Editing a minibinder against general transcription factor II-I repeat domain-containing protein 2

A tryptophan, set among leucines and phenylalanines, marks the largely helical binding site on our target, general transcription factor II-I repeat domain-containing protein 2. Facing it is an 82-residue minibinder with three helices. Every structure and outcome here comes from computation, with nothing measured.

Target sequence: MYNNVRWLSRGKLLERFVECFEEIKIFLDDKDLGNFPQLNDDKWVNTLMFFTDLSVHINELNLKLQGFGKSIDVMFGYIKAFESKVKIFKRDAETKTYKYFPRVTKYFEKASAAVQNEMELLHMKYQHVLDSLLDQFSDRFSQFRSLEQTMKIIKFPDVVVYSTLE

Starting binder: MDEDEFDDEDIEEEIRELIQALLDYDPPDDDDDPPKSPDELQDKFFDMLVSAMKNGDDADDIVDPYDKWLENWLRYILAKAL

Backbone model:
Amino acid sequence: MYNNVRWLSRGKLLERFVECFEEIKIFLDDKDLGNFPQLNDDKWVNTLMFFTDLSVHINELNLKLQGFGKSIDVMFGYIKAFESKVKIFKRDAETKTYKYFPRVTKYFEKASAAVQNEMELLHMKYQHVLDSLLDQFSDRFSQFRSLEQTMKIIKFPDVVVYSTLE
Amino acid sequence: MDEDEFDDEDIEEEIRELIQALLDYDPPDDDDDPPKSPDELQDKFFDMLVSAMKNGDDADDIVDPYDKWLENWLRYILAKAL
């Protein structure tokens, strides 16, 4: 049941759950409510933290695309900038640096080499997810770029310029 | 000094309420409709998390539904931008 008094949407519950993750694990253990072994599975938790961090980046794009009077050029500029960010996220997953994934880094920054080796398949799966997202951008931009060249109406700004602003 | 005790009790009660909301919640079946807002995106991810926890699903069972969901989201946001 959603609670109007608490003002908690499901998204707010998730956000708070991740924020209080360690306290929740202690509470479940202390009250003998430990029916969730996944909360102690490093692979499961790493996946939670990765997609939570990715969802934050996706939400940032959503917010930039909201608003009045934005031209198509401006909106495609934001989308191209996000595509460039995803390329960086993929490179970070390849190198396991995760510079823009603070929940991933915070939760696993002290993980042992043995735990990090167990994570290897997850890092590859994250790369595949990010590749799939890049492919979807490329497919949809290809359709728009073909129409744009036929009509010669809009030129898309360089996304790299946004990421290197002064 | 007593303020620290009150803060600890407030945190414990909030955690209890979060856990109770999780345990009582029965997420709906997968919905192919794309999200219409950032809050709805997080709502759908919460639903996937709760379903995976209650079904005893592993890490891969989060990855696949989220990837499909991202495709639907991208379709929505590009249509909205045009």

Each step edits the working design, the best so far, and is compared with it. Residues belong to the binder unless identified as the target's.

Step 1. For binding to the target, D47->S is predicted to be severely detrimental. D47, in helix 2, forms a salt bridge with target R10. With serine, the binder cannot be placed reliably, suggesting that this charge pair helps hold the starting arrangement. D47 stays.

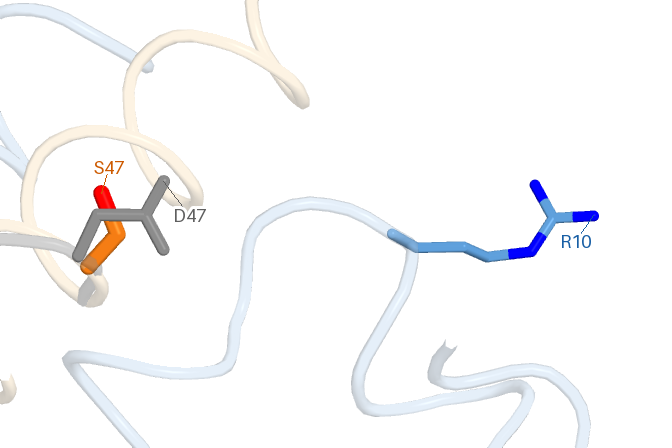
D47->S beside target R10, with the old side chain gray, the new one orange and target residues blue. Here and below, any dashes link polar atoms that lie close in one sampled model; the description keeps to bonds found in a majority of the models.

Step 2. Here is the call for R75->A: predicted binding is flat. R75, in helix 3, sits near another positive charge, target R140, which alanine only grazes. Removing the possible repulsion seems to buy little, and the edit is dropped.

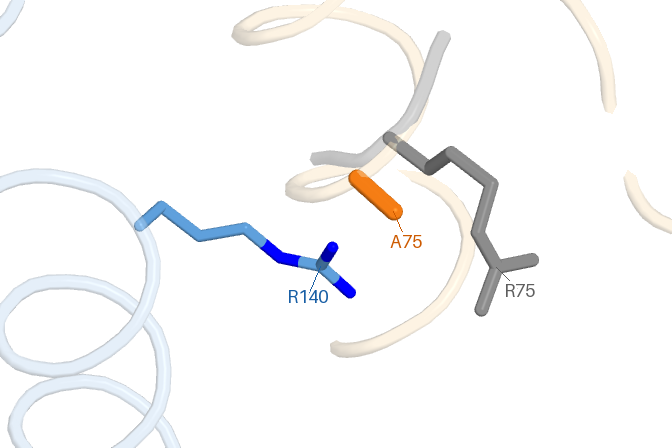
R75->A beside target R140.

Step 3. Introducing Y25->L/Q42->H/R75->Q sharply lowers the modelled affinity. Beforehand, loop residue Y25 rests against target Y2 and R10, hydrogen bonding to the latter; Q42 in helix 2 touches target G11; and R75 lies near target R140. The variant has no dependable bound structure, so the damage cannot be traced to one edit. All three are discarded.

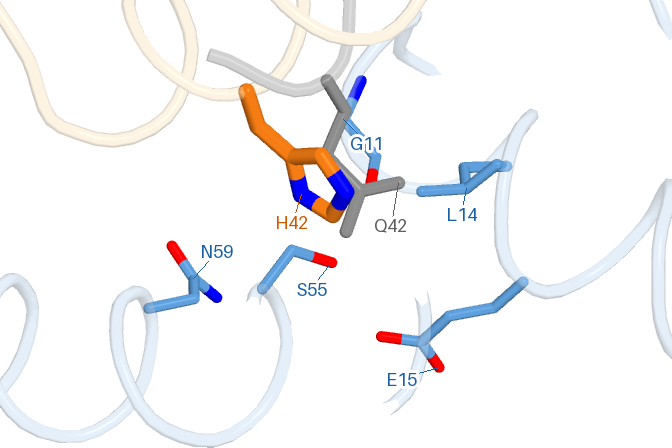
Q42->H with target G11, L14, E15, S55 and N59.

Step 4. If I19->A/L78->E is made, binding is likely to be better. In helix 1, alanine keeps isoleucine's contacts with target F27 and L28 but loses target I24. In helix 3, glutamate adds a salt bridge to target R140, which leucine could only lean on. The binder shifts, bringing I15 and L18 against target C20. Either the new fit or the charge pair could be responsible, and both edits enter the working design.

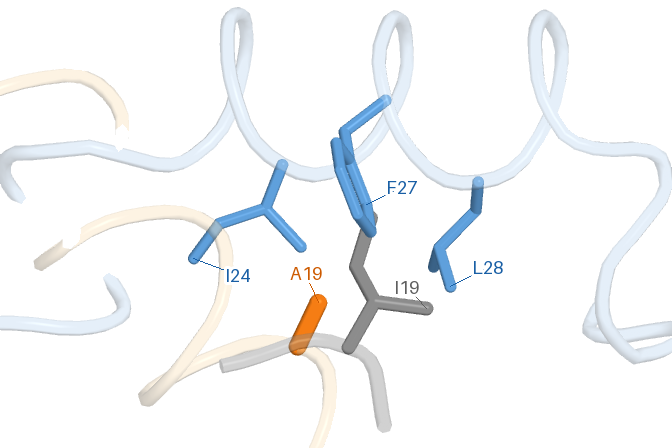
I19->A with target I24, F27 and L28.

Step 5. Predicted binding after E78->Y is weaker. Tyrosine reaches target F141 and F144 but gives up the salt bridge with target R140. A polar partner for that arginine appears to be worth more than aromatic packing, so E78 stays.

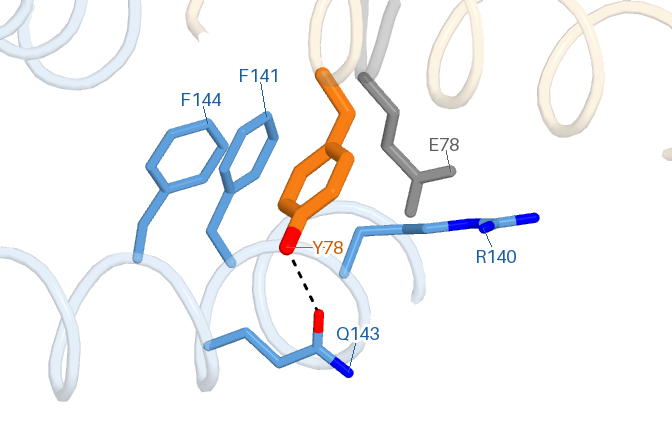
E78->Y with target R140, F141, Q143 and F144.

Step 6. For binding, L49->I is computed to be beneficial. This helix 2 side chain moves from target L14 to target W44, while Q42 gains contact with target S55. Both isomers are hydrophobic, so isoleucine's branching nearer the backbone probably suits the space better. The edit is carried forward.

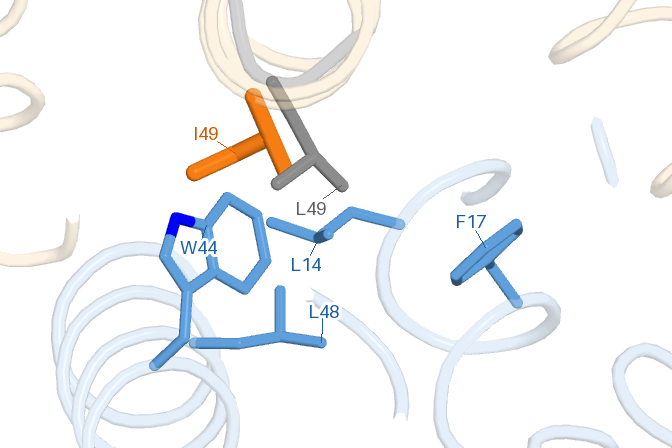
L49->I with target L14, F17, W44 and L48.

Step 7. The call for L74->T/K80->R is that predicted binding is down. In helix 3, threonine keeps leucine's contacts with target Q136, F137 and R140, adding a hydrogen bond to the last. R80 hydrogen bonds to the backbone of target L65, which lysine only skims. However, E71 loses its salt bridge to target R140. A polar group beside a phenylalanine may be costly, although neither edit is tested alone. Both are rejected.

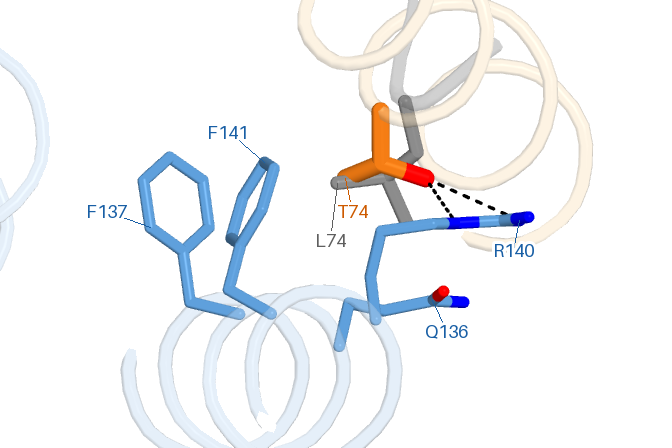
L74->T with target Q136, F137, R140 and F141.

Step 8. Introducing D39->E/V63->H leaves the expected affinity about the same. In helix 2, glutamate touches target R10 and G11 just as aspartate does. In helix 3, valine scarcely reaches target V129, whereas histidine meets target F51. Meanwhile I49 loses target W44, perhaps offsetting that gain. The working design is unchanged.

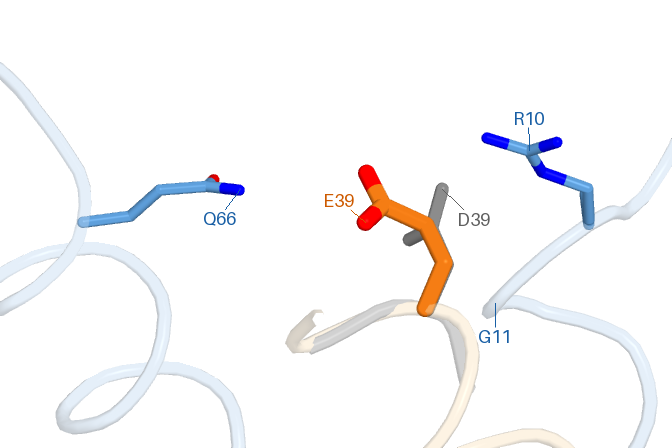
D39->E with target R10, G11 and Q66.

Step 9. With F45->L/E71->R, binding is likely to improve. In helix 2, leucine retains target L14 but loses phenylalanine's contacts with target F51 and S55. In helix 3, arginine forfeits the salt bridge to target R140 and just brushes target Q136. These losses do not explain the improvement. It may come from adjustments elsewhere: D57 makes a backbone hydrogen bond with target Q38, I62 meets target T47, and Y66 hydrogen bonds to the backbone of target F51. Both edits are kept.

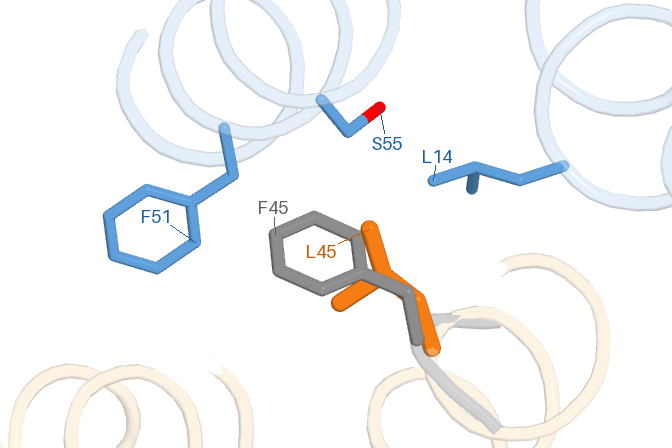
F45->L with target L14, F51 and S55.

Step 10. Modelled binding after D43->Q/I62->L/V63->H is stronger. In helix 2, glutamine loses aspartate's hydrogen bond to the backbone of target G11 and most of its contact with target L13. In helix 3, L62 keeps the contacts with target W44, T47 and F51, while H63 adds target F51 to valine's contact with target K125. M48 also reaches target F51. Fuller packing around that ring may help, but no single edit earns the credit. All three are adopted.

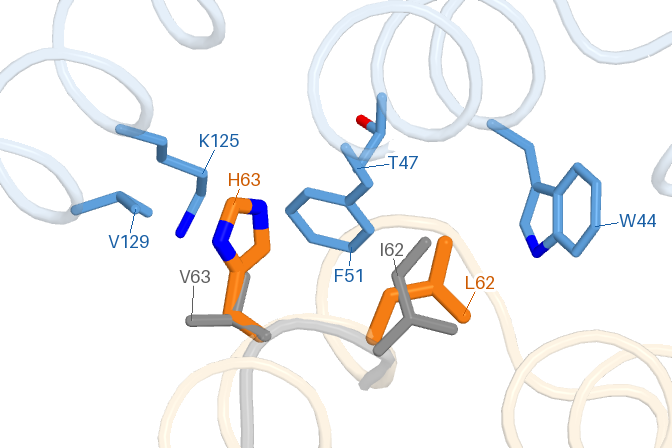
I62->L/V63->H with target W44, T47, F51, K125 and V129.

Step 11. For binding, Q42->Y/A52->M/R71->Q is predicted to be detrimental. In helix 2, tyrosine extends from target G11 to target K12 and S55, while methionine loses alanine's backbone hydrogen bond to target Q38. Position 71 touches target Q136 either way. The lost bond or the added bulk could be the cost, and none of these edits is kept.

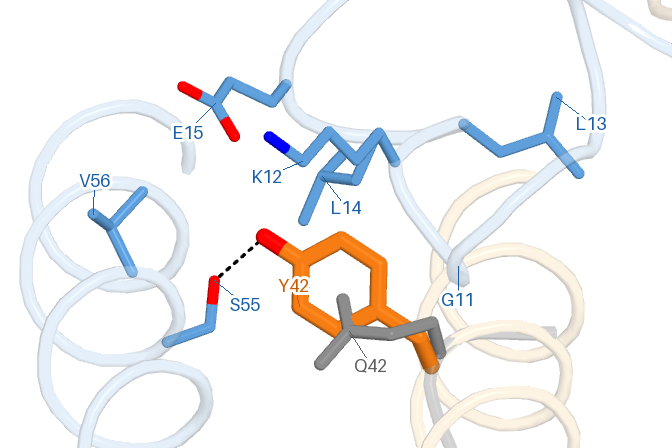
Q42->Y with target G11, K12, S55 and their neighbors.

Step 12. For Q43->D/K80->R, the prediction is that binding stays flat. Restoring aspartate recovers the hydrogen bond to the backbone of target G11 and brings contact with target R10 and L13. Arginine trades lysine's packing against target L65 for a hydrogen bond to its backbone. These polar groups may be served about as well by water. The working design retains Q43 and K80.

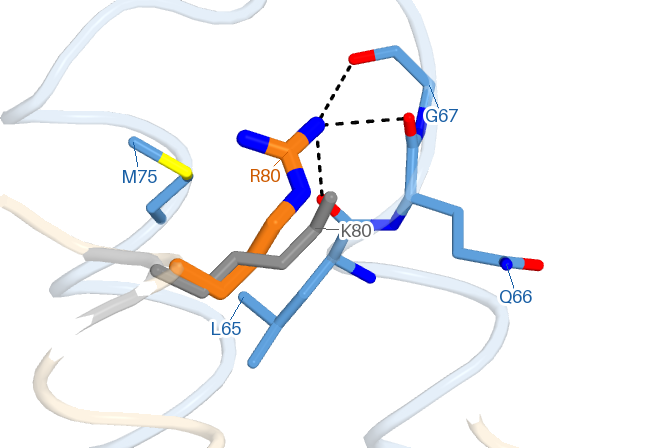
K80->R with target L65, Q66, G67 and M75.

Step 13. Introducing Y66->L/L74->V/E78->S roughly preserves the computed affinity. All three helix 3 side chains shrink. L66 still touches target F51 but loses the hydrogen bond to its backbone, along with target L54 and V129. V74 keeps target Q136 and F137 but loses target L133 and R140. S78 replaces the salt bridge to target R140 with a hydrogen bond. New contacts from L70 to target F51 and L54 may compensate. The edits are set aside.

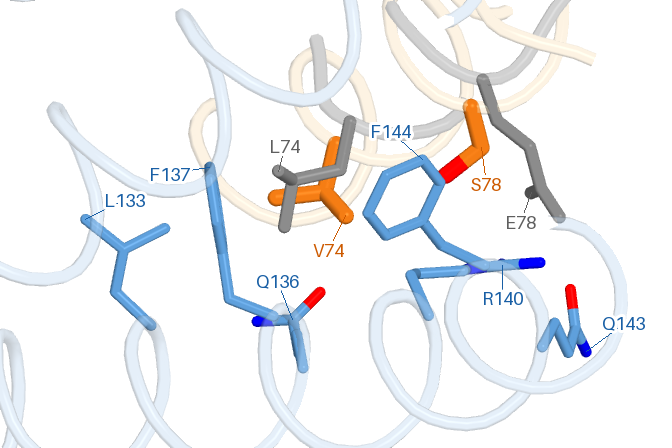
L74->V/E78->S with target L133, Q136, F137, R140, Q143 and F144.

Step 14. If L18->I is made, binding is likely to be comparable. In helix 1, leucine touches target W7, C20 and I24, and isoleucine keeps only the last. The contacts do not explain why this costs so little. L18 stays.

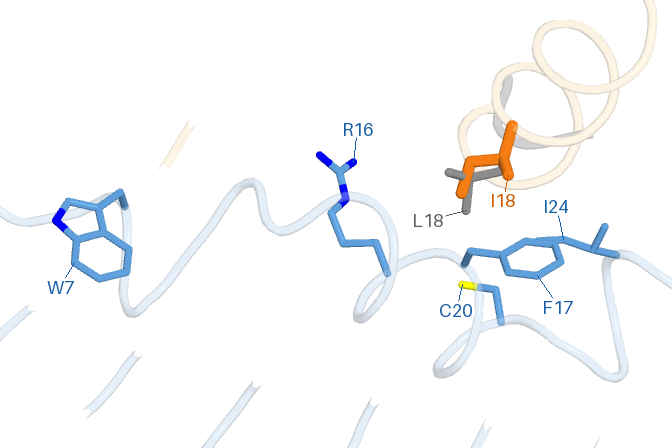
L18->I with target W7, R16, F17, C20 and I24.

Step 15. Predicted binding after D39->E/A59->V is about the same. D39 hardly reaches target G11, and glutamate finds no lasting partner. In helix 3, valine adds target T47 to alanine's contacts with target K43 and W44. The extra bulk appears to be tolerated without helping, so neither edit is retained.

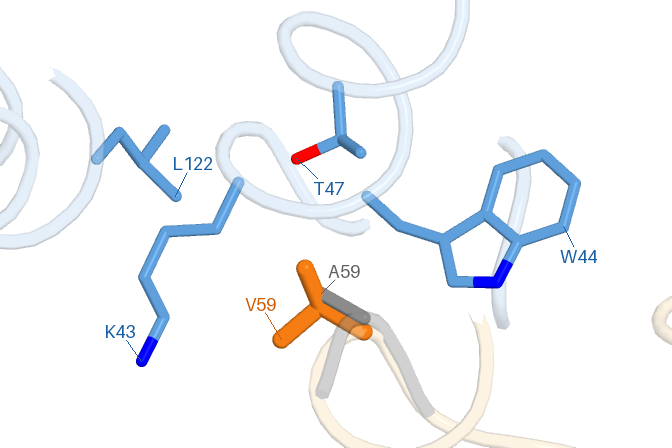
A59->V with target K43, W44, T47 and L122.

The best design overall comes from step 10. It carries I19->A/D43->Q/F45->L/L49->I/I62->L/V63->H/E71->R/L78->E and is predicted to bind far better than the starting binder.

Final binder: MDEDEFDDEDIEEEIRELAQALLDYDPPDDDDDPPKSPDELQQKLFDMIVSAMKNGDDADDLHDPYDKWLRNWLRYIEAKAL

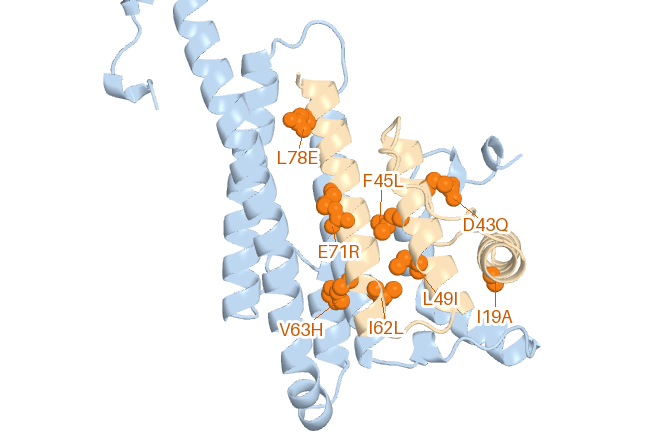
The final complex, with the target pale blue, the binder pale orange and side chains that differ from the start as orange spheres.

The predictions favor a broad hydrophobic face spanning all three binder helices. In helix 1, I15, a small A19 and L23 cover the patch around target F27 and L28. In helix 2, L45, F46 and I49 gather around target L14, and isoleucine at 49 is the only improvement shown by a lone edit. M53 and L62 meet target W44, while M48, L62, H63 and Y66 surround target F51. Farther along helix 3, W73 and L74 reach target F137. Position 74 seems to prefer a nonpolar side chain, since a variant with valine holds level and one with threonine falls, though both carry other edits.

Among polar contacts, the predictions favor a partner for target R140 at position 78, either glutamate or possibly serine, and an intact backbone hydrogen bond from A52 to target Q38. They argue against tyrosine at 78, against combining bulkier side chains at 42 and 52 with glutamine at 71, and against disturbing the starting contacts with target R10. Both variants that replace D47 or Y25 fare very poorly, even though neither residue is a main contact in the final model. Extra hydrogen bonds or contacts alone do not reliably raise predicted affinity.